Edits to a minibinder against a Flavobacterium immunity protein 30 domain-containing protein

Target, the immunity protein 30 domain-containing protein: MWSDRYYYLNIYSDKELSTSFNTLEIRNFLESLKELKKKSDFVFNNQTDFPFTIIILLNARNIDSWSDKDVNESKTNLLSIVCAKSNDEDFKILKETFIKIAKFLNWKLIEEDSENEIKN

Starting binder: NAESTLVLIITEVNGVQIGEVVSVVLGEPKTVELNVGDGTLKIEITIDPDTDAIDVVFLEYVGINPDDDTTLDVIMRRKRGVRHVRIN

A model of the two together, with the target as the first chain:
């Protein structure tokens, strides 16, 4: 059952996860964003004054199932995102940040449930 | 051996968002210590490898009321989707 409290988003090049990006470059870019803080080598979350979100960096075989063995120090093909479904203004702010990340990677931001691409 | 472990996101304790990401080996208990406001909650999580049922034992409360209404919200991605589970 899908949660009514969260949006589930992904950032990837395509559904087949055919393109990877350098993990350290992604980590460095995410660390440069004022909205986010690094929680661990592959996990970022929101700063105190920013709406709730968790971003996980993965080198996954597919988007259906993950494990800690899907992290990779050199290659990342998927950013998995969970964020609060609280109100439209918070989601607008969250989307602006996620779109910056997708643009940095030249990848797509996809809402998992609808499979719709989120664009400016 | 990606199939033997699962990444969980523990999103809430009693409605307070905490955002903890843990990795669990299916069928093996995992002890997790969670910061909840000014307190901590120690839990033991086990996921049944056959049913994907999440079992939680609440082990220790520091600075948290241990009433019957303690809840834990967990997000799990397994097989063909994401599951949001609330555990009391």
């Amino acid at each position: 059952m899908w949660s009514d409290r969260y949006y589930y988003l992904n950032i990837y090049s395509d559904k087949e996860l055919s393109t990877s990006f350098n993990t350290l470059e992604i980590r460095n870019f995410l660390e440069s964003l004022k909205e986010l803080k690094k929680k661990s080598d592959f996990v970022f979350n929101n700063q105190t004054d920013f709406p709730f979100t968790i971003i996980i960096l993965l080198n996954a075989r597919n988007i259906d199932s993950w494990s800690d063995k899907d992290v990779n120090e050199s290659k990342t093909n998927l950013l998995s995102i969970v964020c609060a479904k609280s109100n439209d203004e918070d989601f607008k702010i969250l989307k602006e940040t996620f779109i910056k990340i997708a643009k940095f990677l030249n990848w797509k931001l996809i809402e998992e449930d609808s499979e719709n691409e989120i664009k400016n | 051996n990606a199939e033997s472990t699962l990444v969980l996101i523990i999103t809430e304790v009693n409605g307070v968002q905490i955002g903890e990401v843990v990795s669990v080996v299916l069928g093996e208990p995992k002890t997790v210590e969670l910061n909840v406001g000014d307190g901590t909650l120690k839990i033991e999580i086990t996921i049944d490898p056959d049913t994907d049922a999440i079992d939680v034992v609440f082990l220790e409360y520091v600075g948290i009321n241990p009433d019957d209404d303690t809840t834990l919200d967990v997000i799990m991605r397994r097989k063909r989707g994401v599951r949001h589970v609330r555990i009391n």

None of these binders was made or assayed, and every structure and binding effect described here is a prediction.

Design 1 introduced T5V, E20D and V82W into the starting binder. Thr5 had grazed target Ser67, Asp68 and Lys69, Glu20 had formed a salt bridge with target Lys39, and binder Val82 had rested against target Trp2 and Tyr8. Predicted affinity rose, and this design became the reference. Val5 brushed Asp68, Asp20 kept the bridge, and Trp82 lay against target Tyr8, Trp66 and Val82. The broad indole plausibly suited this aromatic patch, though the three edits were not separated here.

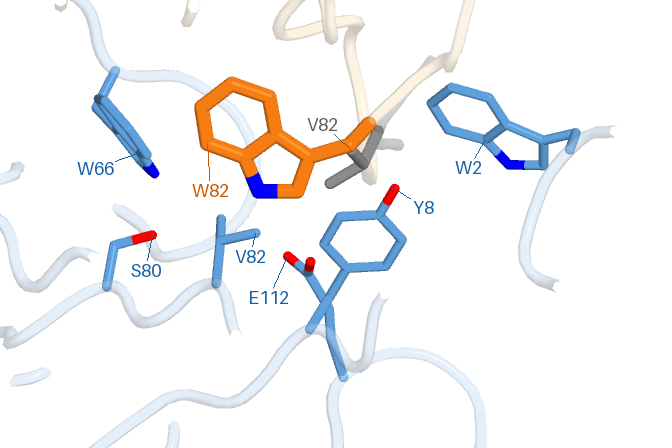
V82W, with the old side chain in gray, the new one in orange, and target residues including Trp2, Tyr8 and Trp66 in blue. The close-ups each come from a single predicted structure, whose polar contacts are dashed; a bond that most other predictions lack is treated as absent in the text.

Design 2 made the reversal W82V, removing the ring that touched target Tyr8, Trp66 and Val82. The result was a predicted loss. Of those partners the valine kept only Tyr8, suggesting that tryptophan helped by reaching across the patch.

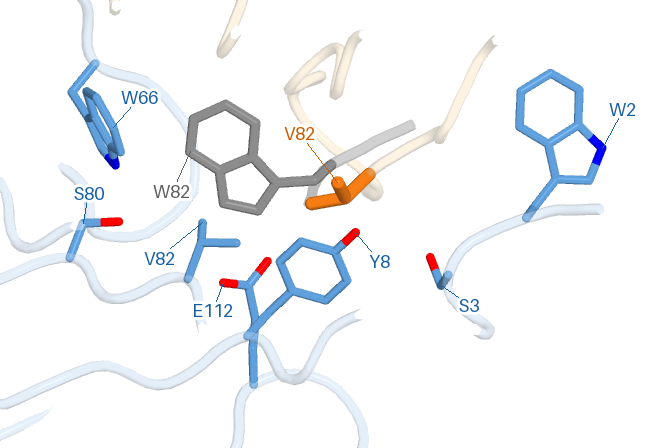
W82V beside target Trp2, Tyr8, Trp66 and Val82.

Design 3 combined V7N, T11V and G19E. In the reference, Val7 lay against target Trp66, Ser67 and Asp68, Thr11 hydrogen-bonded to target Tyr6 and touched Phe52, and Gly19 skimmed target Lys39 and Ile54. Predicted affinity fell sharply. The binder could not be placed reliably, so there were no new contacts to interpret. Lost nonpolar contact, a missing hydroxyl or crowding at position 19 could each have contributed.

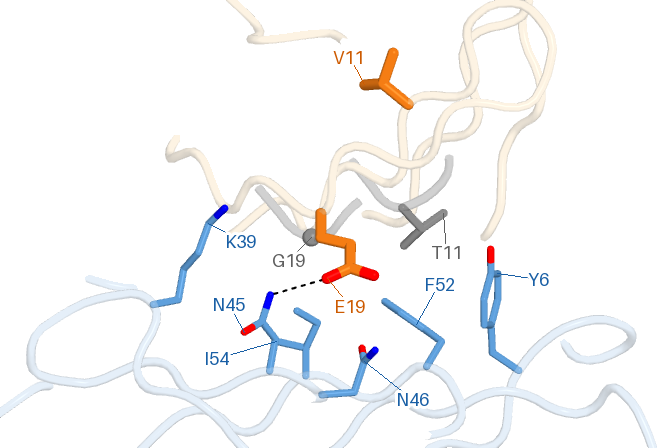
G19E and T11V with target Tyr6, Lys39, Phe52 and Ile54.

Design 4 carried I18M, S23R and W82M. Ile18 had brushed target Phe52 and Ile54, Ser23 had hydrogen-bonded to target Asp68, and Trp82 had covered the aromatic patch. By the model, this design was far less likely to bind. Met18 grazed Phe52, Arg23 formed a salt bridge with Asp68, and Met82 reached target Tyr8 and Trp66 but not Val82. The new charge pair apparently could not offset the other changes, possibly the loss of the ring.

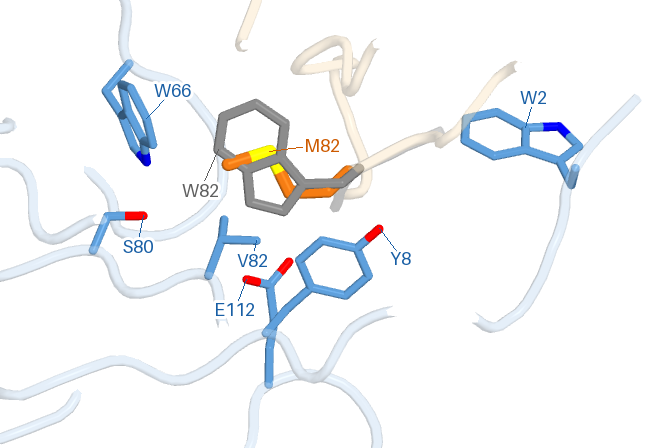
W82M near target Tyr8, Trp66 and Val82.

Design 5 brought together V7N, W82Y and R83I. Val7 had touched target Trp66 through Asp68, Trp82 the aromatic patch, and Arg83 target Trp2. A large predicted loss followed. Asn7 hydrogen-bonded to the backbone of target Trp66, Tyr82 met target Trp2 and Tyr8 and made a backbone hydrogen bond with Ser3, and Ile83 touched target Met1. Tyrosine missed Trp66, hinting that a smaller ring could not replace the indole, although the other edits may have shared the cost.

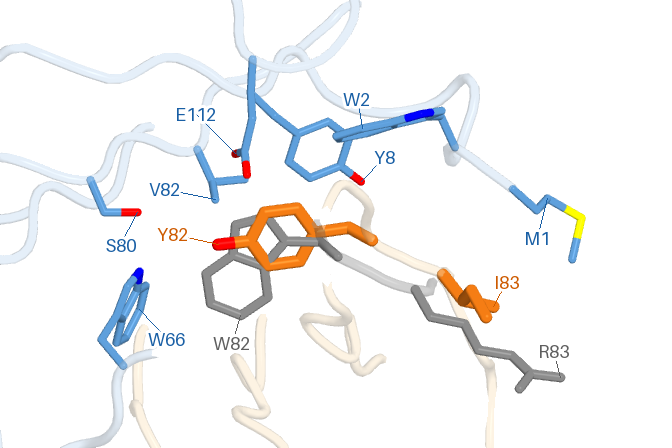
W82Y and R83I with target Met1, Trp2, Tyr8 and Trp66.

Design 6 had the single edit W82L, at the contact with target Tyr8, Trp66 and Val82. Predicted affinity dropped steeply. Leucine retained just Tyr8, so a nonpolar side chain without the indole's reach seemed insufficient. The contacts did not explain why it fared worse than valine.

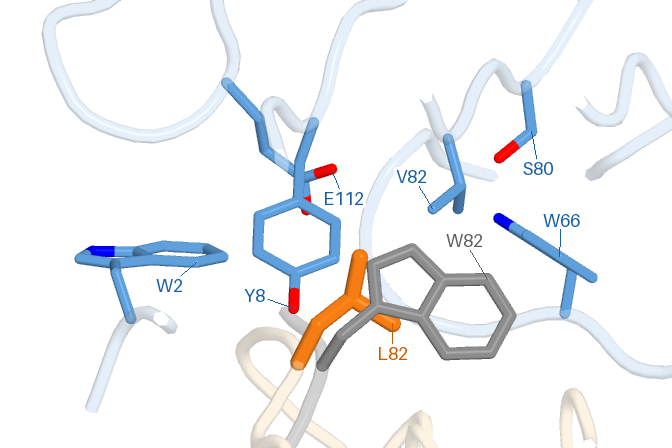
W82L alongside target Tyr8, Trp66 and Val82.

Design 7 made I75S in the binder's sixth strand, where isoleucine had sat against target Tyr6 and Val82. This gave a large predicted loss. Ser75 held no lasting contact with the target, probably because it was too short and polar to cover that nonpolar surface.

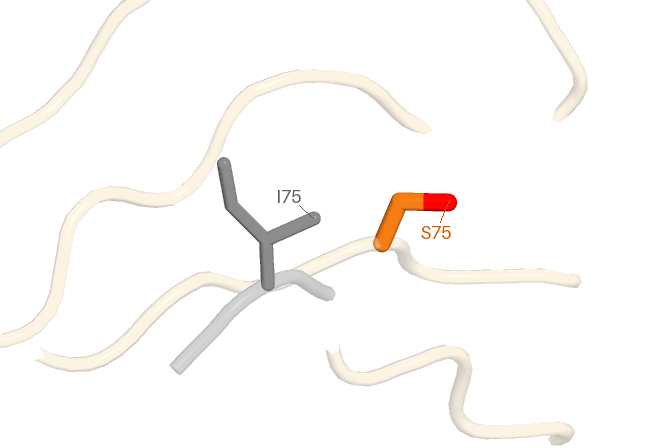
I75S, with the old binder laid onto the new pose.

Design 8 joined I75V, W82F and H84I. Ile75 had touched target Tyr6 and Val82, Trp82 the aromatic patch, and His84 target Trp2, Arg5 and Tyr6. The model made binding much less likely. In a shifted pose, Val75 met target Tyr6 and Tyr8, Phe82 only grazed Trp2, and Ile84 had no stable partner. Altering three nearby side chains together seemed to loosen this side of the interface.

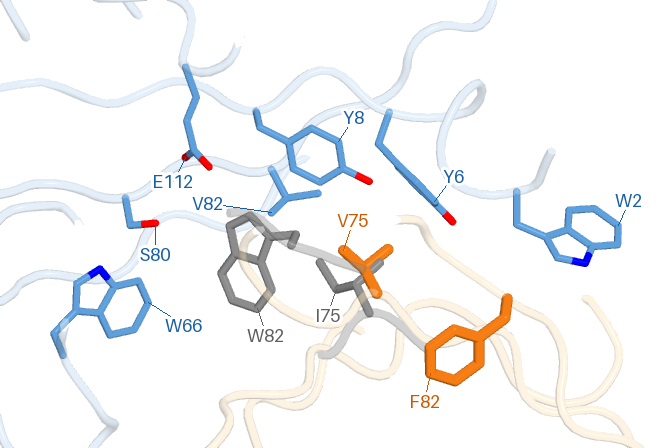
I75V and W82F with target Trp2, Tyr6, Tyr8 and Trp66.

Design 9 made Q17M in the second strand, where glutamine had rested on target Phe52. It produced a predicted gain and became the reference. Met17 touched the same ring, and its flexible, nonpolar thioether probably matched the aromatic face better than a polar amide had.

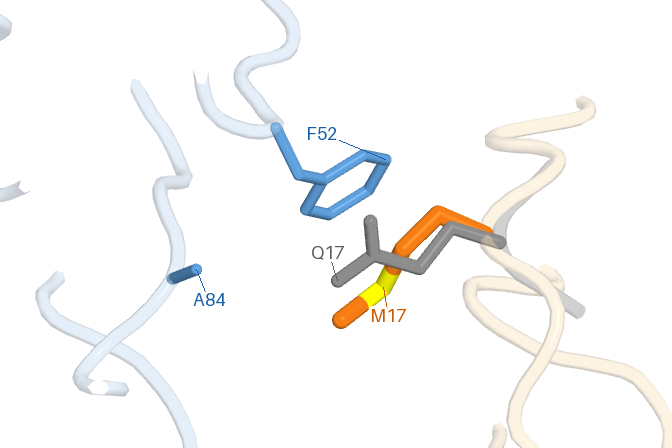
Q17M next to target Phe52 and Ala84.

Design 10 introduced E12D, R78L and R86E. Glu12 had formed a salt bridge with target Arg5 and a hydrogen bond with Tyr6, Arg78 had occupied a loop without a regular partner, and Arg86 had sat near the like charge of target Arg5. Predicted affinity fell a long way, and no dependable pose emerged. Reversing the charge at 86 looked favorable on paper, but the shorter Asp12 may have failed to reach its partners. The cause remained unresolved.

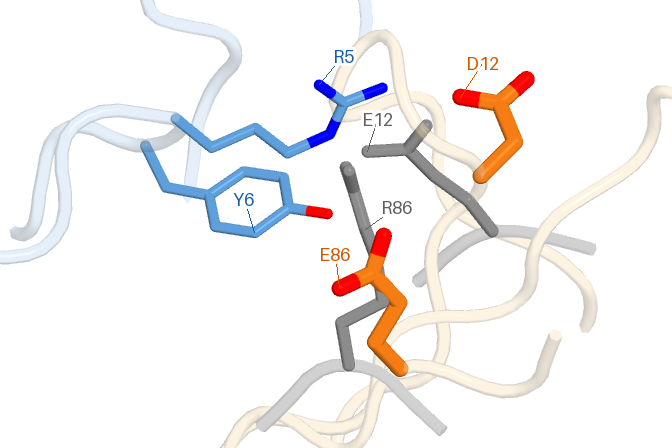
E12D and R86E, laid onto the earlier pose, with target Arg5 and Tyr6.

Design 11 combined E33T, K42E and W82V. Binder Glu33 and Lys42 had made no persistent target contact, whereas Trp82 had spanned the aromatic patch. Predicted affinity was essentially unchanged, and the reference stayed. Binder Val82 touched target Trp2, and the pose moved: Val7 left target Trp66 through Asp68, Leu6 paired backbones with Trp66, and Ser4 hydrogen-bonded to Asp68. This rearrangement of the first strand may have compensated for the missing indole.

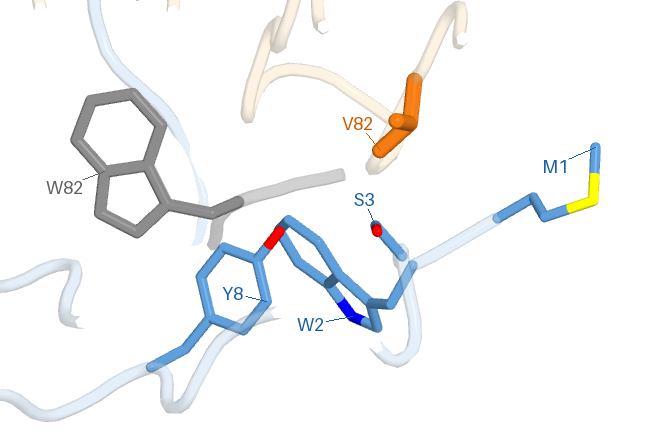
W82V with target Met1, Trp2, Ser3 and Tyr8, the old binder laid onto the new pose.

Design 12 carried V7H, W82M and H84N. Val7 had lain along target Trp66 through Asp68, Trp82 on the aromatic patch, and His84 against target Arg5 and Tyr6. The predicted loss was large. With no trustworthy placement of the binder, the likely explanation was simply that three contact points had been disturbed at once.

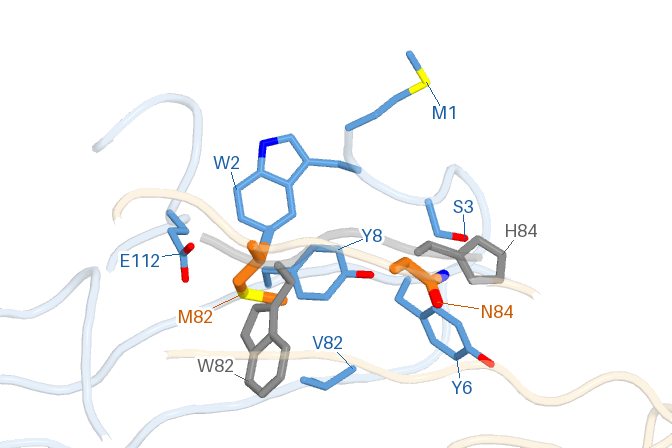
W82M and H84N with target Trp2, Tyr6, Tyr8 and Val82.

Design 13 made T11W, M17P and W82V. Thr11 had hydrogen-bonded to target Tyr6 and shared target Phe52 with Met17, while Trp82 had covered its usual patch. By the model, the binder became less likely to bind. Trp11 found no stable contact, Pro17 stayed on Phe52, and binder Val82 met target Trp2 and Tyr8. The pose shifted, with Leu6 replacing Val7 at target Trp66. Losing the hydroxyl and the position 82 indole, or placing proline in a strand, could have been responsible.

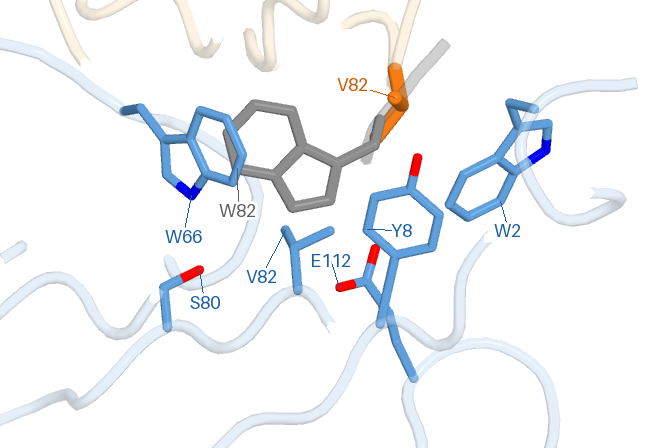
W82V near target Trp2, Tyr8 and Trp66.

Design 14 introduced M17L, D20S and K79F. Met17 had touched target Phe52, Asp20 had paired with target Lys39, and loop residue Lys79 had skimmed target Asp64 and Ser65. Predicted affinity fell. In an altered pose, Leu17 still met Phe52, Ser20 only brushed target Lys39 and Ile54, and Phe79 grazed Asp64. The broken salt bridge was a plausible cause, though it was not isolated.

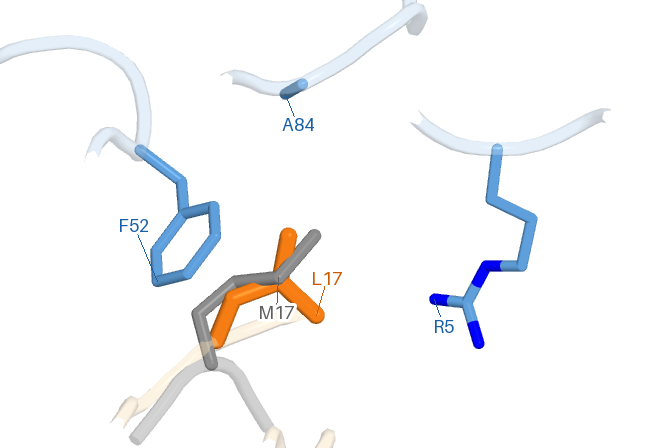
M17L with target Arg5, Phe52 and Ala84.

Design 15 placed I18D, S23A and V25E along the second strand. Ile18 had lightly touched target Lys39, Asn45 and Phe52, Ser23 had hydrogen-bonded to target Asp68, and Val25 had lacked a regular partner. The outcome was a predicted gain, making this the reference. Asp18 formed a salt bridge with Lys39, while Ala23 and Glu25 made no lasting contact. The binder shifted so that Val7 gave up its contacts, and Ser4 and Leu6 made backbone hydrogen bonds with target Asp68 and Trp66, respectively. Both the bridge and this strand pairing may have helped, but no single edit could be credited.

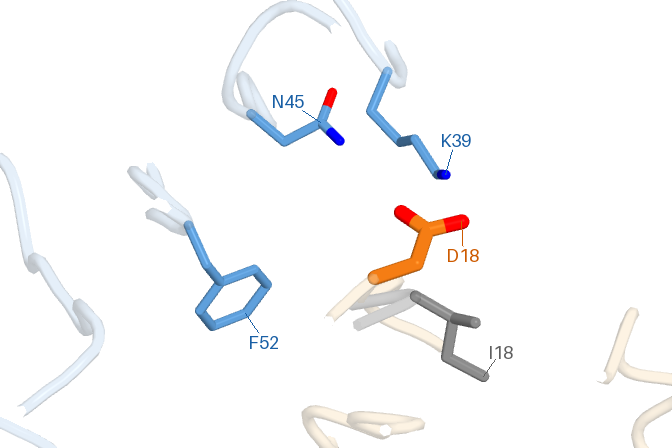
I18D beside target Lys39, Asn45 and Phe52.

Design 16 combined E3M, I10F and R86G. Glu3 had grazed target Arg61, Ser67 and Lys69, Ile10 had sat on target Tyr6 and Phe52, and Arg86 had bridged to target Asp4 while lying against Arg5. Predicted affinity declined. Met3 brushed target Ser65, Phe10 added target Ile54 and Val82 to the old contacts, and Gly86 lost touch with the target. Binder Leu8 traded target Ile54 and Trp66 for Ile56. The bulkier ring may have displaced Leu8, or the missing Asp4 bridge may have mattered more.

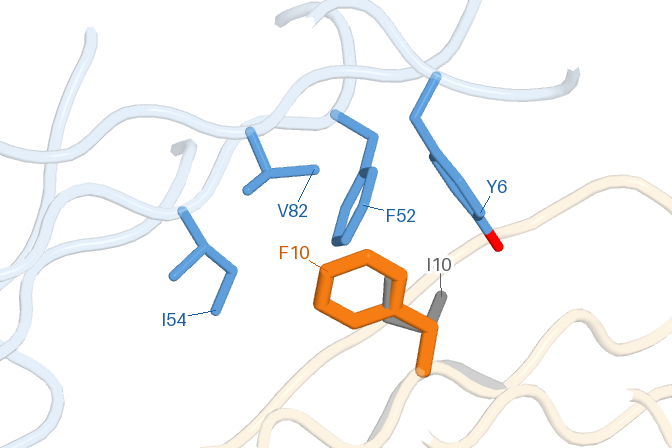
I10F among target Tyr6, Phe52, Ile54 and Val82.

Design 15 was the best overall, with a confidently modelled interface and a large predicted gain over the start. It carried T5V, Q17M, I18D, E20D, S23A, V25E and V82W.

Final binder: NAESVLVLIITEVNGVMDGDVVAVELGEPKTVELNVGDGTLKIEITIDPDTDAIDVVFLEYVGINPDDDTTLDVIMRRKRGWRHVRIN

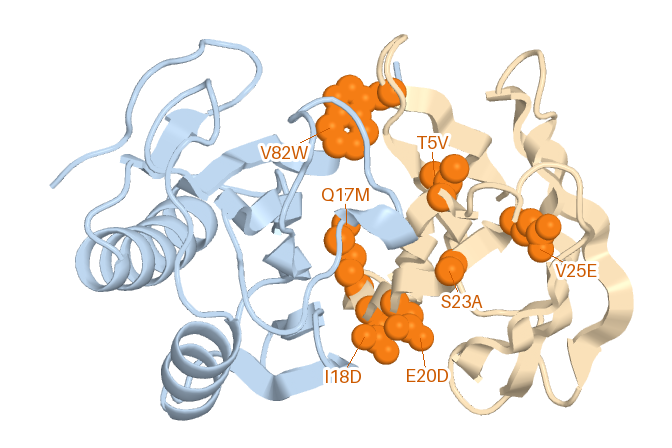
The whole final complex, with the target in pale blue, the binder in pale orange, and side chains that differ from the start as orange spheres.

The predictions favored a binder that covered the target's aromatic residues with well-fitted nonpolar side chains. Single edits supported tryptophan at binder position 82 against target Tyr8 and Trp66, isoleucine at 75 against target Tyr6, and methionine at 17 against target Phe52. In the final pose, binder Leu8, Ile10 and Val21 extended this nonpolar surface, and Ser4 and Leu6 paired with the target backbone. Complementary charges surrounded it: binder Asp18 with target Lys39, Glu12 and Asp73 with target Arg5, Arg77 with target Asp64 and Glu112, and Arg86 with target Asp4.

The predictions disfavored a small polar residue at 75 and smaller side chains at 82, where valine broke even only alongside other edits and a changed pose. With less certainty, because the edits came in groups, they also argued against polar replacements for binder Val7 in the earlier pose, replacing Thr11 or His84, shortening Glu12, and leaving target Lys39 without an acidic partner.